Interviewer: The target is a YbjN domain-containing protein, or possibly one domain of it: MGFFTKPDAAPTSQNAPLTRERVEAFLKSRDWKYFVDSDGDLGGNWDGKVFFFFLMGEKQEILQVRGRWNRTLPAAAEAQVVLVANEFNRDKIWPKVYTRVEDDQVAVYTEVATDLEFGAADDQLGQLVECGLFTGLQFFDALDERFPDTAAQGVVPDGTADVDAR

The starting design is a 68-residue minibinder: QLLNFTPLEERIFMEIFDAIVSYYLKKNGKGKEDITDEEYEELIELYAETGNADVVGDAIEEIVEAKQ

Here is the predicted structure of the unmutated complex.
């Protein structure tokens, strides 16, 4: 079986419901700095890109790892970004990539969302977090290469400073 | 090729692994051209055994330090 289905050699891992506390415990287990924003959402900063770990759905059963590129482009560049996203999407399983026009600028987001209605083991939860984080970072590296003349934006929100994977 | 993986399972594993390795090499000012095929294979085995990006990152840091 693949990475997400690797047999557990120690039979101590068991499925449990998705909770904020479990996601936070995973982040702590990696000695990663993270923050909690004013809405109570968990997030962090890797290579200047902000990622959030949202619990979505009516039962908070969906883990969504969402990243935001730390640069923007003029709205006229949206079509070029979409072409880069399509190149990535046709060859990669993760992440979902999309643009939004915010104040006449193109913002770029990555998302990996997983339905955990039936729970997840701790190792599975950690792998899903790492998948969303690192595949998002890889896409943002591709954007940095294609648009090298854009200025990087600062880290926001404040409260945890440096949260990279170390 | 990874032991007992189907081609799809290997693709899934390698996509996540490649993203992890790329991040940590970049963090250390390096690219894939700066590690040998043998070192890369060792990192694959390490990630297959642990499922842990930090362990891969620590190994990359040690590899980079050893070459200085």
């Amino acid at each position: 079986m693949g990475f997400f289905t690797k047999p557990d050699a120690a039979p101590t891992s068991q499925n449990a419901p998705l909770t904020r506390e479990r996601v936070e415990a995973f982040l702590k287990s990696r000695d990663w700095k993270y923050f909690v924003d004013s809405d109570g959402d968990l997030g962090g900063n890797w290579d200047g890109k902000v990622f959030f770990f949202f619990l979505m759905g009516e039962k908070q059963e969906i883990l969504q790892v969402r990243g935001r590129w730390n640069r923007t482009l003029p709205a006229a560049a949206e079509a070029q970004v979409v072409l880069v996203a399509n190149e990535f999407n046709r060859d990669k399983i993760w992440p979902k990539v999309y643009t939004r026009v915010e104040d006449d600028q193109v913002a770029v987001y990555t998302e990996v969302a997983t339905d955990l209605e039936f729970g997840a083991a701790d190792d599975q939860l950690g792998q899903l977090v790492e998948c969303g984080l690192f595949t998002g970072l890889q896409f943002f590296d591709a954007l940095d290469e294609r648009f090298p003349d854009t200025a990087a934006q600062g880290v926001v929100p404040d409260g945890t400073a440096d949260v990279d994977a170390r | 090729q990874l032991l007992n993986f189907t081609p799809l399972e290997e693709r899934i594993f390698m996509e996540i692994f490649d993203a992890i390795v790329s991040y940590y090499l970049k963090k250390n000012g390096k690219g894939k051209e700066d590690i040998t095929d043998e070192e890369y294979e060792e990192l694959i085995e390490l990630y297959a055994e642990t499922g842990n990006a930090d362990v891969v990152g620590d190994a990359i840091e040690e590899i980079v330090e050893a070459k200085q």

Where do they meet?

Designer: Every structure and outcome here is computed, not measured. The binder's first helix lies along a target helix bearing Phe134, Thr135, Leu137 and Gln138. Its early turns meet the target loop containing Lys92, Ile93 and Trp94, and its far end reaches target Asp47 and Asp141. The start of the binder's third helix faces target Arg30, Trp32 and Glu130. Each step is compared with the reference, the best design so far.

Interviewer: Take I12Q+F13L+E15Q. Binder Ile12 packs against target Phe4 and Trp94, and Phe13 has no steady contact. Glu15 lies against target Lys92 and Ile93, hydrogen bonding to the latter's backbone. Is predicted binding better or worse?

Designer: Better, and this becomes the reference. The pose shifts, Gln12 rests on target Ile93, and Leu13 makes no steady contact. Gln15 hydrogen bonds to target Gln138 and the backbones of Ile93 and Trp94. An amide can both donate and accept hydrogen bonds, which may help it link loop and helix, though the credit belongs to the mutations jointly.

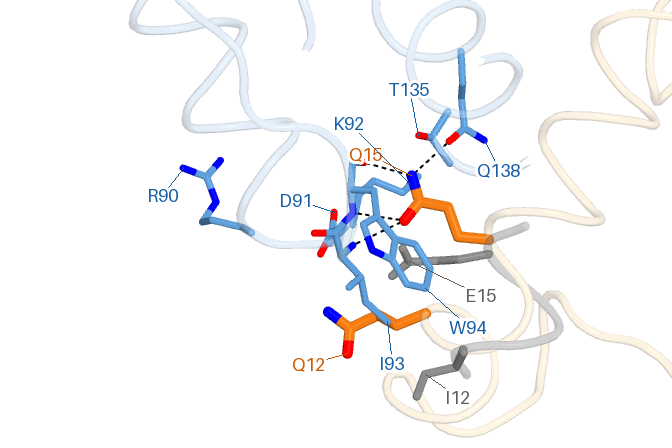
E15Q and I12Q near target Ile93, Trp94 and Gln138, with old side chains gray, new ones orange and target residues blue. Dashes in these pictures mark polar contacts in a single prediction; the text follows the consensus of the predictions, so the two can differ.

Interviewer: Binder Ile20 touches target Phe134, while Tyr23 covers target Trp46, Phe134 and Leu137. Is I20V+Y23L predicted to impair binding?

Designer: Yes, severely. Both new residues still touch target Phe134, but Leu23 misses Trp46 and the pose moves. The smaller side chains probably fill this hydrophobic patch less well.

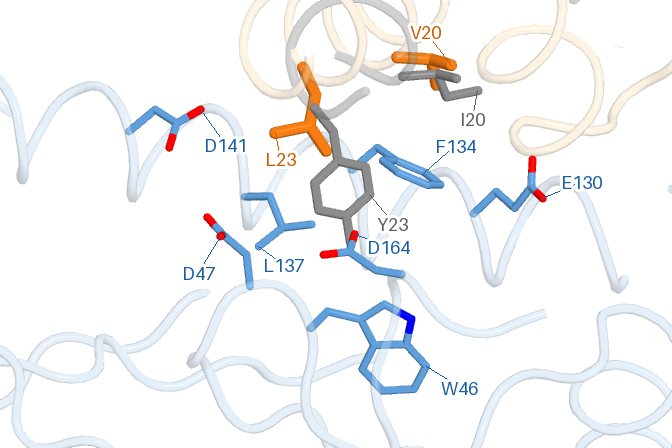
Y23L and I20V beside target Trp46, Phe134 and Leu137.

Interviewer: Next is Q15K+Y47F. Binder Gln15 links the target's loop and helix, and binder Tyr47 grazes target Glu130. Does the model hold the target more firmly?

Designer: No, far less firmly, and no reliable pose emerges. Lysine cannot accept hydrogen bonds and would bring positive charge near target Lys92, but that explanation is only an inference.

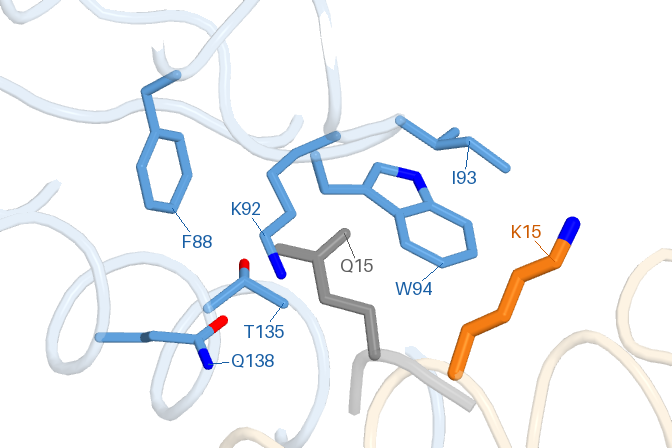
Q15K near target Lys92, Ile93 and Gln138.

Interviewer: In L13T+K26I, binder Leu13 has no steady partner, while Lys26 forms salt bridges with target Asp47, Asp141 and Asp144, despite nearby Lys49. The predicted effect?

Designer: Negative. Thr13 finds no partner either, and Ile26 only brushes target Asp141. Binder Asp18 also loses its hydrogen bond to target Gln138. Removing a positive charge from an acidic cluster is the likely cost.

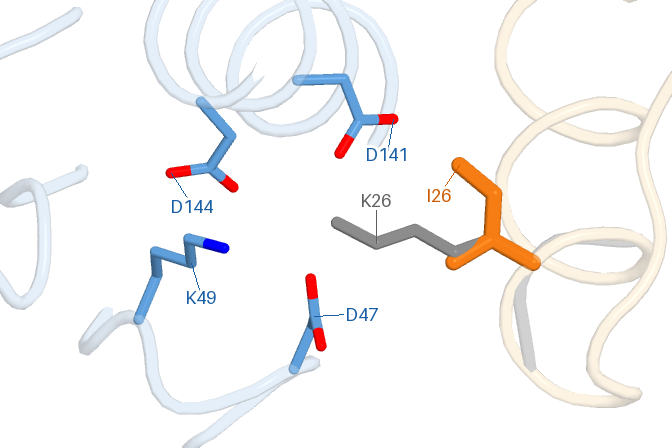
K26I among target Asp47, Lys49, Asp141 and Asp144.

Interviewer: K26M+E61D replaces that same lysine, plus binder Glu61, which pairs with target Arg166. Is it predicted to be beneficial, detrimental or neutral?

Designer: Detrimental. Met26 still lies against target Asp47 but cannot form salt bridges, and the shorter Asp61 loses Arg166. Keeping a long side chain at 26 doesn't seem to make up for the lost charge pairs.

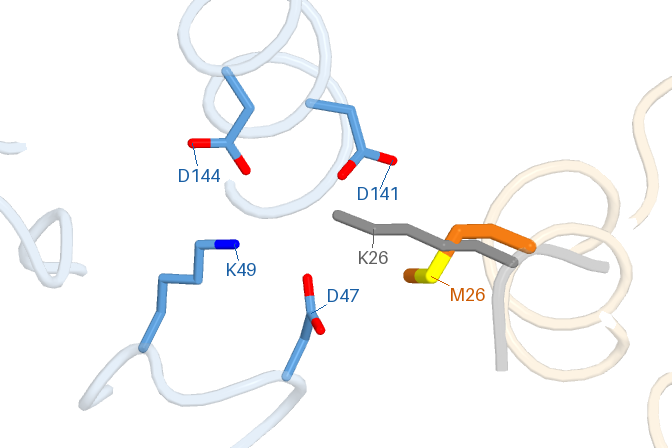
K26M facing target Asp47, Asp141 and Asp144.

Interviewer: Q15N+A19Y+K27Y changes the linking Gln15, binder Ala19 against target Phe134 and Gln138, and binder Lys27, paired with target Asp164. If I'm deciding what to order, is its predicted binding better or worse?

Designer: Much worse, with no dependable pose to inspect. A shorter amide, a bulky ring between the helices or a missing salt bridge could each contribute.

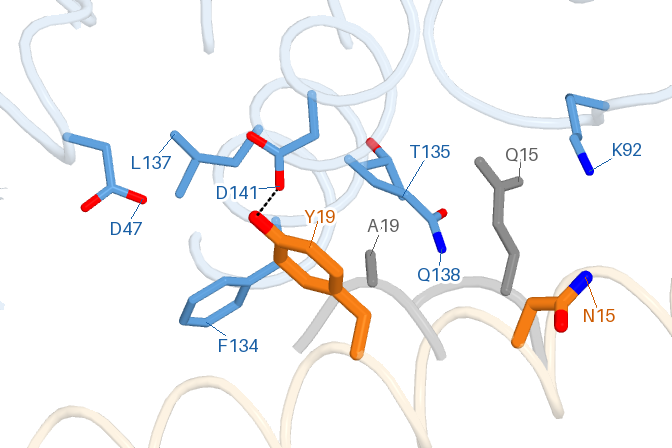
A19Y and Q15N near target Lys92, Phe134 and Gln138.

Interviewer: What about A19Q+N52Q? Binder Ala19 sits on target Phe134 and Gln138, and binder Asn52 packs and hydrogen bonds with target Arg30. Is binding expected to suffer?

Designer: Yes, greatly. Gln19 gains a hydrogen bond to target Asp141, but Gln52 hardly reaches Arg30. In the shifted pose, binder Tyr24 leaves target Phe134 and binder Lys26 loses target Asp144. The new bond may come at the expense of the surrounding fit.

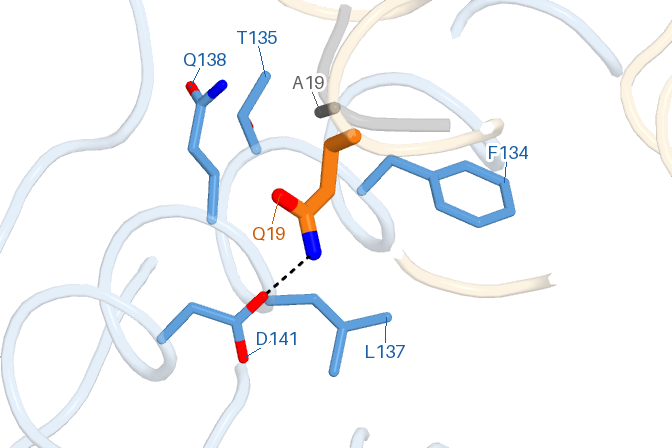
A19Q beside target Phe134, Gln138 and Asp141.

Interviewer: A19D+Y23N replaces the binder's alanine and tyrosine that both lie on target Phe134. Is the modelled grip any firmer?

Designer: No, far weaker, and the complex has no trustworthy pose. A charge and a small polar group are plausibly poor partners for a hydrophobic surface.

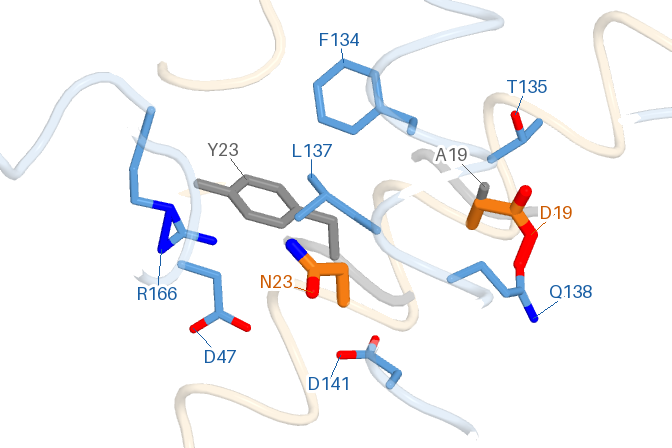
Y23N and A19D near target Phe134, Leu137 and Asp141.

Interviewer: Y23L+K26S changes the binder's ring on the hydrophobic patch and its lysine at the acidic cluster. What is the predicted effect?

Designer: Strongly negative. Leu23 keeps only target Phe134, and Ser26 has no steady contact. Binder Tyr24 and Asn52 also lose their holds on target Phe134 and Arg30, respectively. Weakening neighboring anchors seems to unsettle the wider interface.

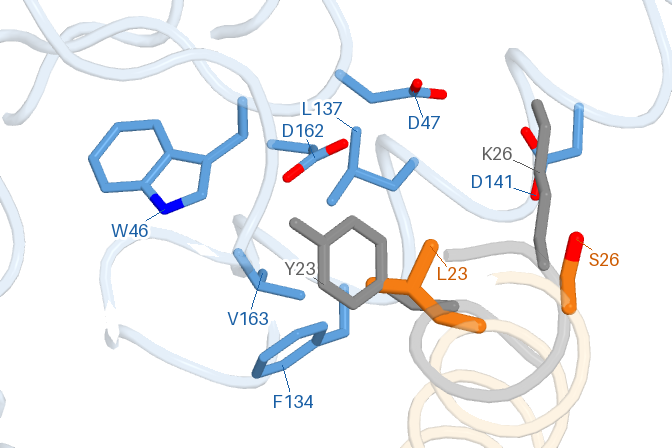
Y23L and K26S near target Trp46, Asp47, Phe134 and Asp141.

Interviewer: Q15N+I20V shortens the binder's linking glutamine and its isoleucine on target Phe134. Which label does the prediction earn?

Designer: Detrimental, by a wide margin. Val20 keeps its contact, but Asn15 merely packs against target Lys92 and Trp94, without the hydrogen bonds. Binder Tyr23 also loses target Trp46. Asparagine has the same amide as glutamine, so reach may be what matters.

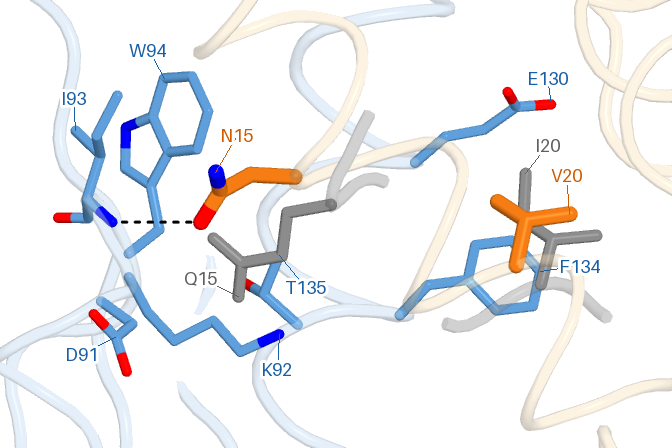
Q15N and I20V near target Lys92, Trp94 and Phe134.

Interviewer: Q15R+Y23K+Y24H replaces Gln15 at the target loop and both binder tyrosines on target Phe134. Better or worse in the model?

Designer: Far worse, with no credible pose. Arginine would sit near target Lys92 while the hydrophobic patch loses its tyrosine cover, and either could be responsible.

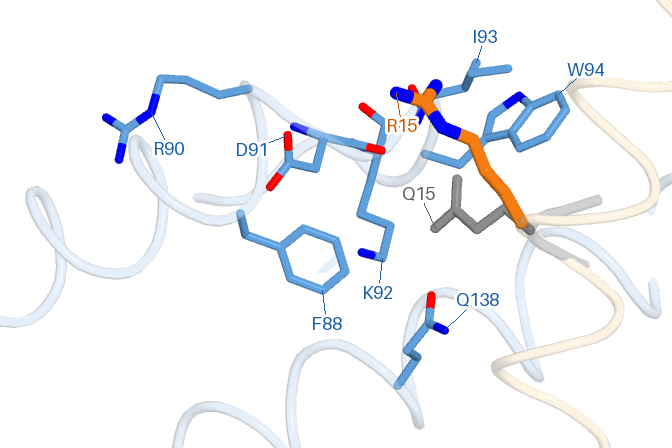
Q15R near target Lys92, Ile93 and Gln138, with the variant laid onto the reference's pose.

Interviewer: Binder Gln12 rests on target Ile93, next to Gln15 and its hydrogen bonds. Does Q12H+Q15S impair predicted binding?

Designer: Yes, badly. His12 packs against target Ile93 and Trp94, but Ser15 only skims Lys92 and Gln138. Serine is probably too short to span the gap.

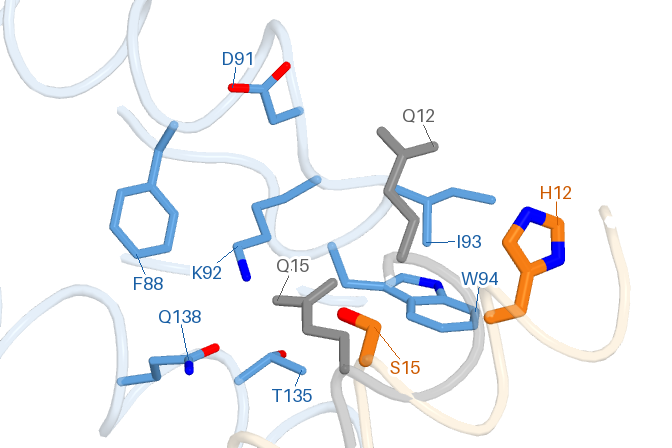
Q15S and Q12H beside target Lys92, Ile93, Trp94 and Gln138.

Interviewer: Now A19L+D54S. Binder Ala19 touches target Phe134 and Gln138, while binder Asp54 lies against target Arg30 and hydrogen bonds to Trp32. Is the target predicted to be held more firmly?

Designer: No, about as firmly, so the reference stays. Leu19 adds target Thr135, and Ser54 keeps the Trp32 bond while gaining one to Arg30's backbone. However, binder Gln12 and Gln15 lose some contact with the target loop. Gains and losses may cancel, and position 19 evidently can take a larger nonpolar residue.

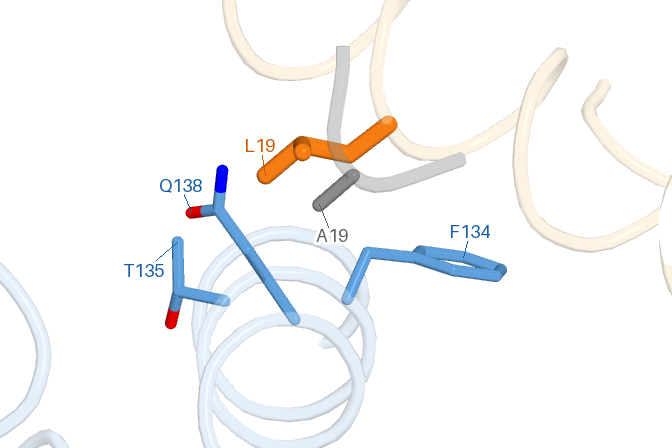
A19L against target Phe134, Thr135 and Gln138.

Interviewer: In D18W+D58F, binder Asp18 hydrogen bonds to target Gln138, and Asp58 has no steady partner. The computed effect?

Designer: Neutral, and neither mutation is kept. Trp18 just brushes target Gln138, and Phe58 finds no steady contact. The Asp18 bond looks dispensable, and hydrophobic bulk seems to add little without a surface to cover.

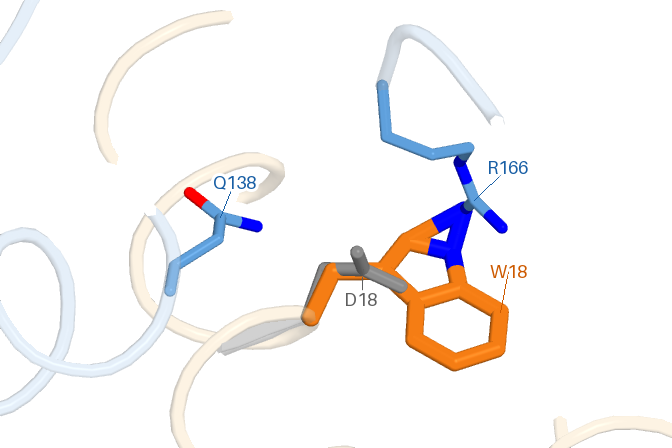
D18W shown with target Gln138 and Arg166.

Interviewer: Binder Ala53 packs against target Phe134 and bonds through its backbone to Glu130, and binder Asp54 contacts target Arg30 and Trp32. How would you label the prediction for A53I+D54F?

Designer: Heavily detrimental. Ile53 touches more of the target, but Phe54 cannot hydrogen bond to Trp32, and binder Tyr24, Lys26 and Asn52 all lose contacts. The Trp32 bond also vanishes in the neutral previous step, so crowding is the likelier cause.

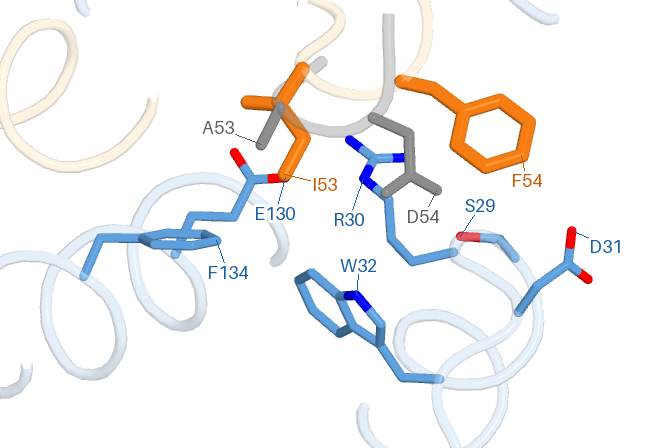
D54F and A53I near target Arg30, Trp32, Glu130 and Phe134.

Interviewer: F5L+A53S changes binder Phe5, a loop residue with no steady contact, and that same alanine by target Glu130 and Phe134. Does predicted binding improve or drop?

Designer: It improves, giving a new reference. Leu5 makes no steady contact, while Ser53 hydrogen bonds to target Glu130 and stays against Phe134. The pose adjusts, and binder Asp54 gains a salt bridge to target Arg30. A small hydroxyl plausibly suits this tight spot, though F5L may contribute.

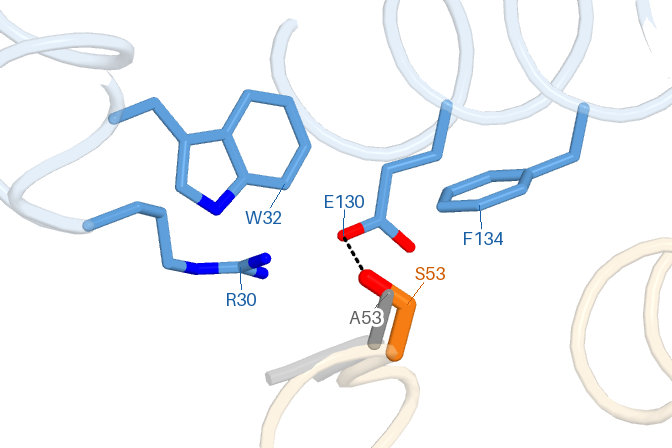
A53S near target Glu130 and Phe134.

Interviewer: Consider Q12S+Q15N+I16A. Binder Gln12 now touches target Ile93 and Trp94, Gln15 links loop and helix, and Ile16 packs against target Phe4, Trp94 and Cys131. Is binding impaired in the model?

Designer: Yes, sharply. Ser12 loses target Ile93 and Ala16 loses Phe4. Asn15 keeps the backbone bonds this time but misses target Thr135 and Gln138. Shrinking them all probably leaves the region underfilled.

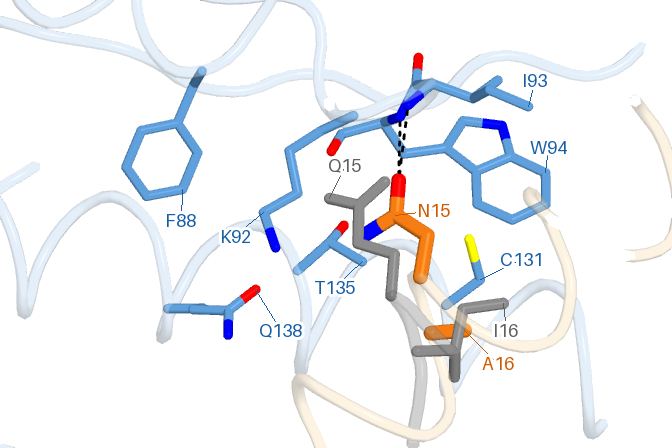
Q15N and I16A near target Trp94, Cys131 and Gln138.

Interviewer: Q12R+Q15E replaces both binder glutamines at the target's Ile93 and Trp94, restoring the original glutamate at 15. Is predicted binding firmer?

Designer: No, less firm. Arg12 gains a hydrogen bond to the backbone of target Phe3. Glu15 keeps its bond to the Ile93 backbone but lacks those to Trp94 and Gln138. That fits the idea that glutamine's donor group matters, although Arg12 may share the cost.

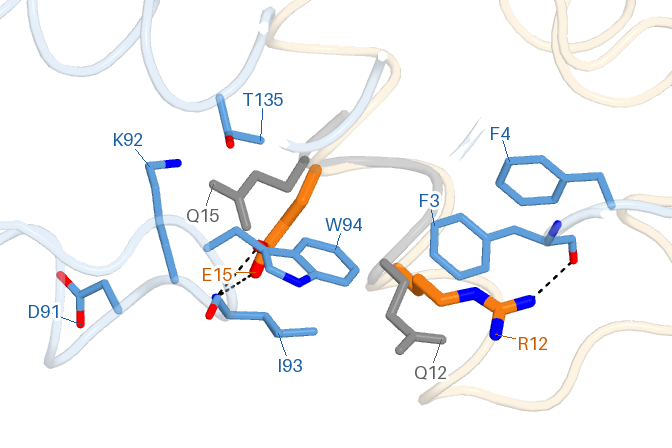
Q15E and Q12R near target Phe3, Ile93 and Trp94.

Interviewer: In L3K+A48Q, binder Leu3 has no steady contact, and Ala48, on the second helix, grazes target Phe4. What is the predicted effect?

Designer: Positive, and it becomes the reference. Lys3 has no steady partner, Gln48 only brushes target Lys6, and binder Asp54 gains packing against target Trp32. These small contact changes don't really explain the improvement.

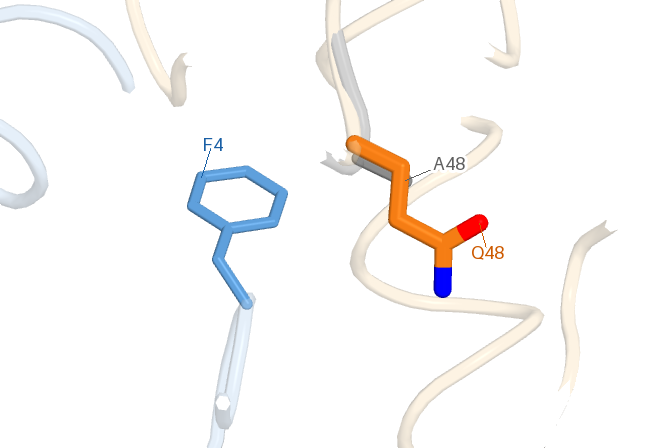
A48Q shown with target Phe4.

Interviewer: Which design comes out best overall?

Designer: That one, carrying L3K+F5L+I12Q+F13L+E15Q+A48Q+A53S. It is predicted to bind far better than the start, with a confidently modelled interface.

Its sequence is: QLKNLTPLEERQLMQIFDAIVSYYLKKNGKGKEDITDEEYEELIELYQETGNSDVVGDAIEEIVEAKQ

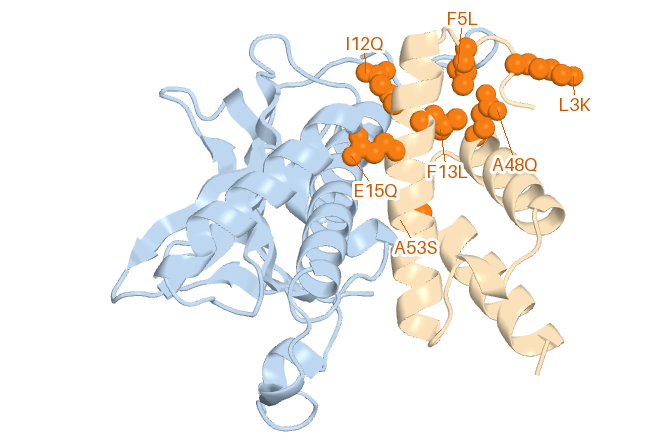
The final complex, with the target pale blue, the binder pale orange and side chains that differ from the start as orange spheres.

Interviewer: So what does this target want from a binder?

Designer: The predictions favor glutamine at binder position 15, linking the backbones of target Ile93 and Trp94 to Gln138, with Ile16 packed alongside. They favor Ile20, Tyr23 and Tyr24 over the hydrophobic patch around target Phe134, and a nonpolar alanine or leucine at 19. Binder Lys26 supplies the positive charge for target Asp47, Asp141 and Asp144. Small polar residues at binder positions 52 to 54 suit target Arg30, Trp32 and Glu130.

They disfavor shortening or charging position 15, putting polar residues at 19, giving up the ring at 23, neutralizing 26, and crowding 53 and 54 together. Since the mutations always come in groups, the advice is firmest where the pattern repeats, at binder positions 15, 23 and 26.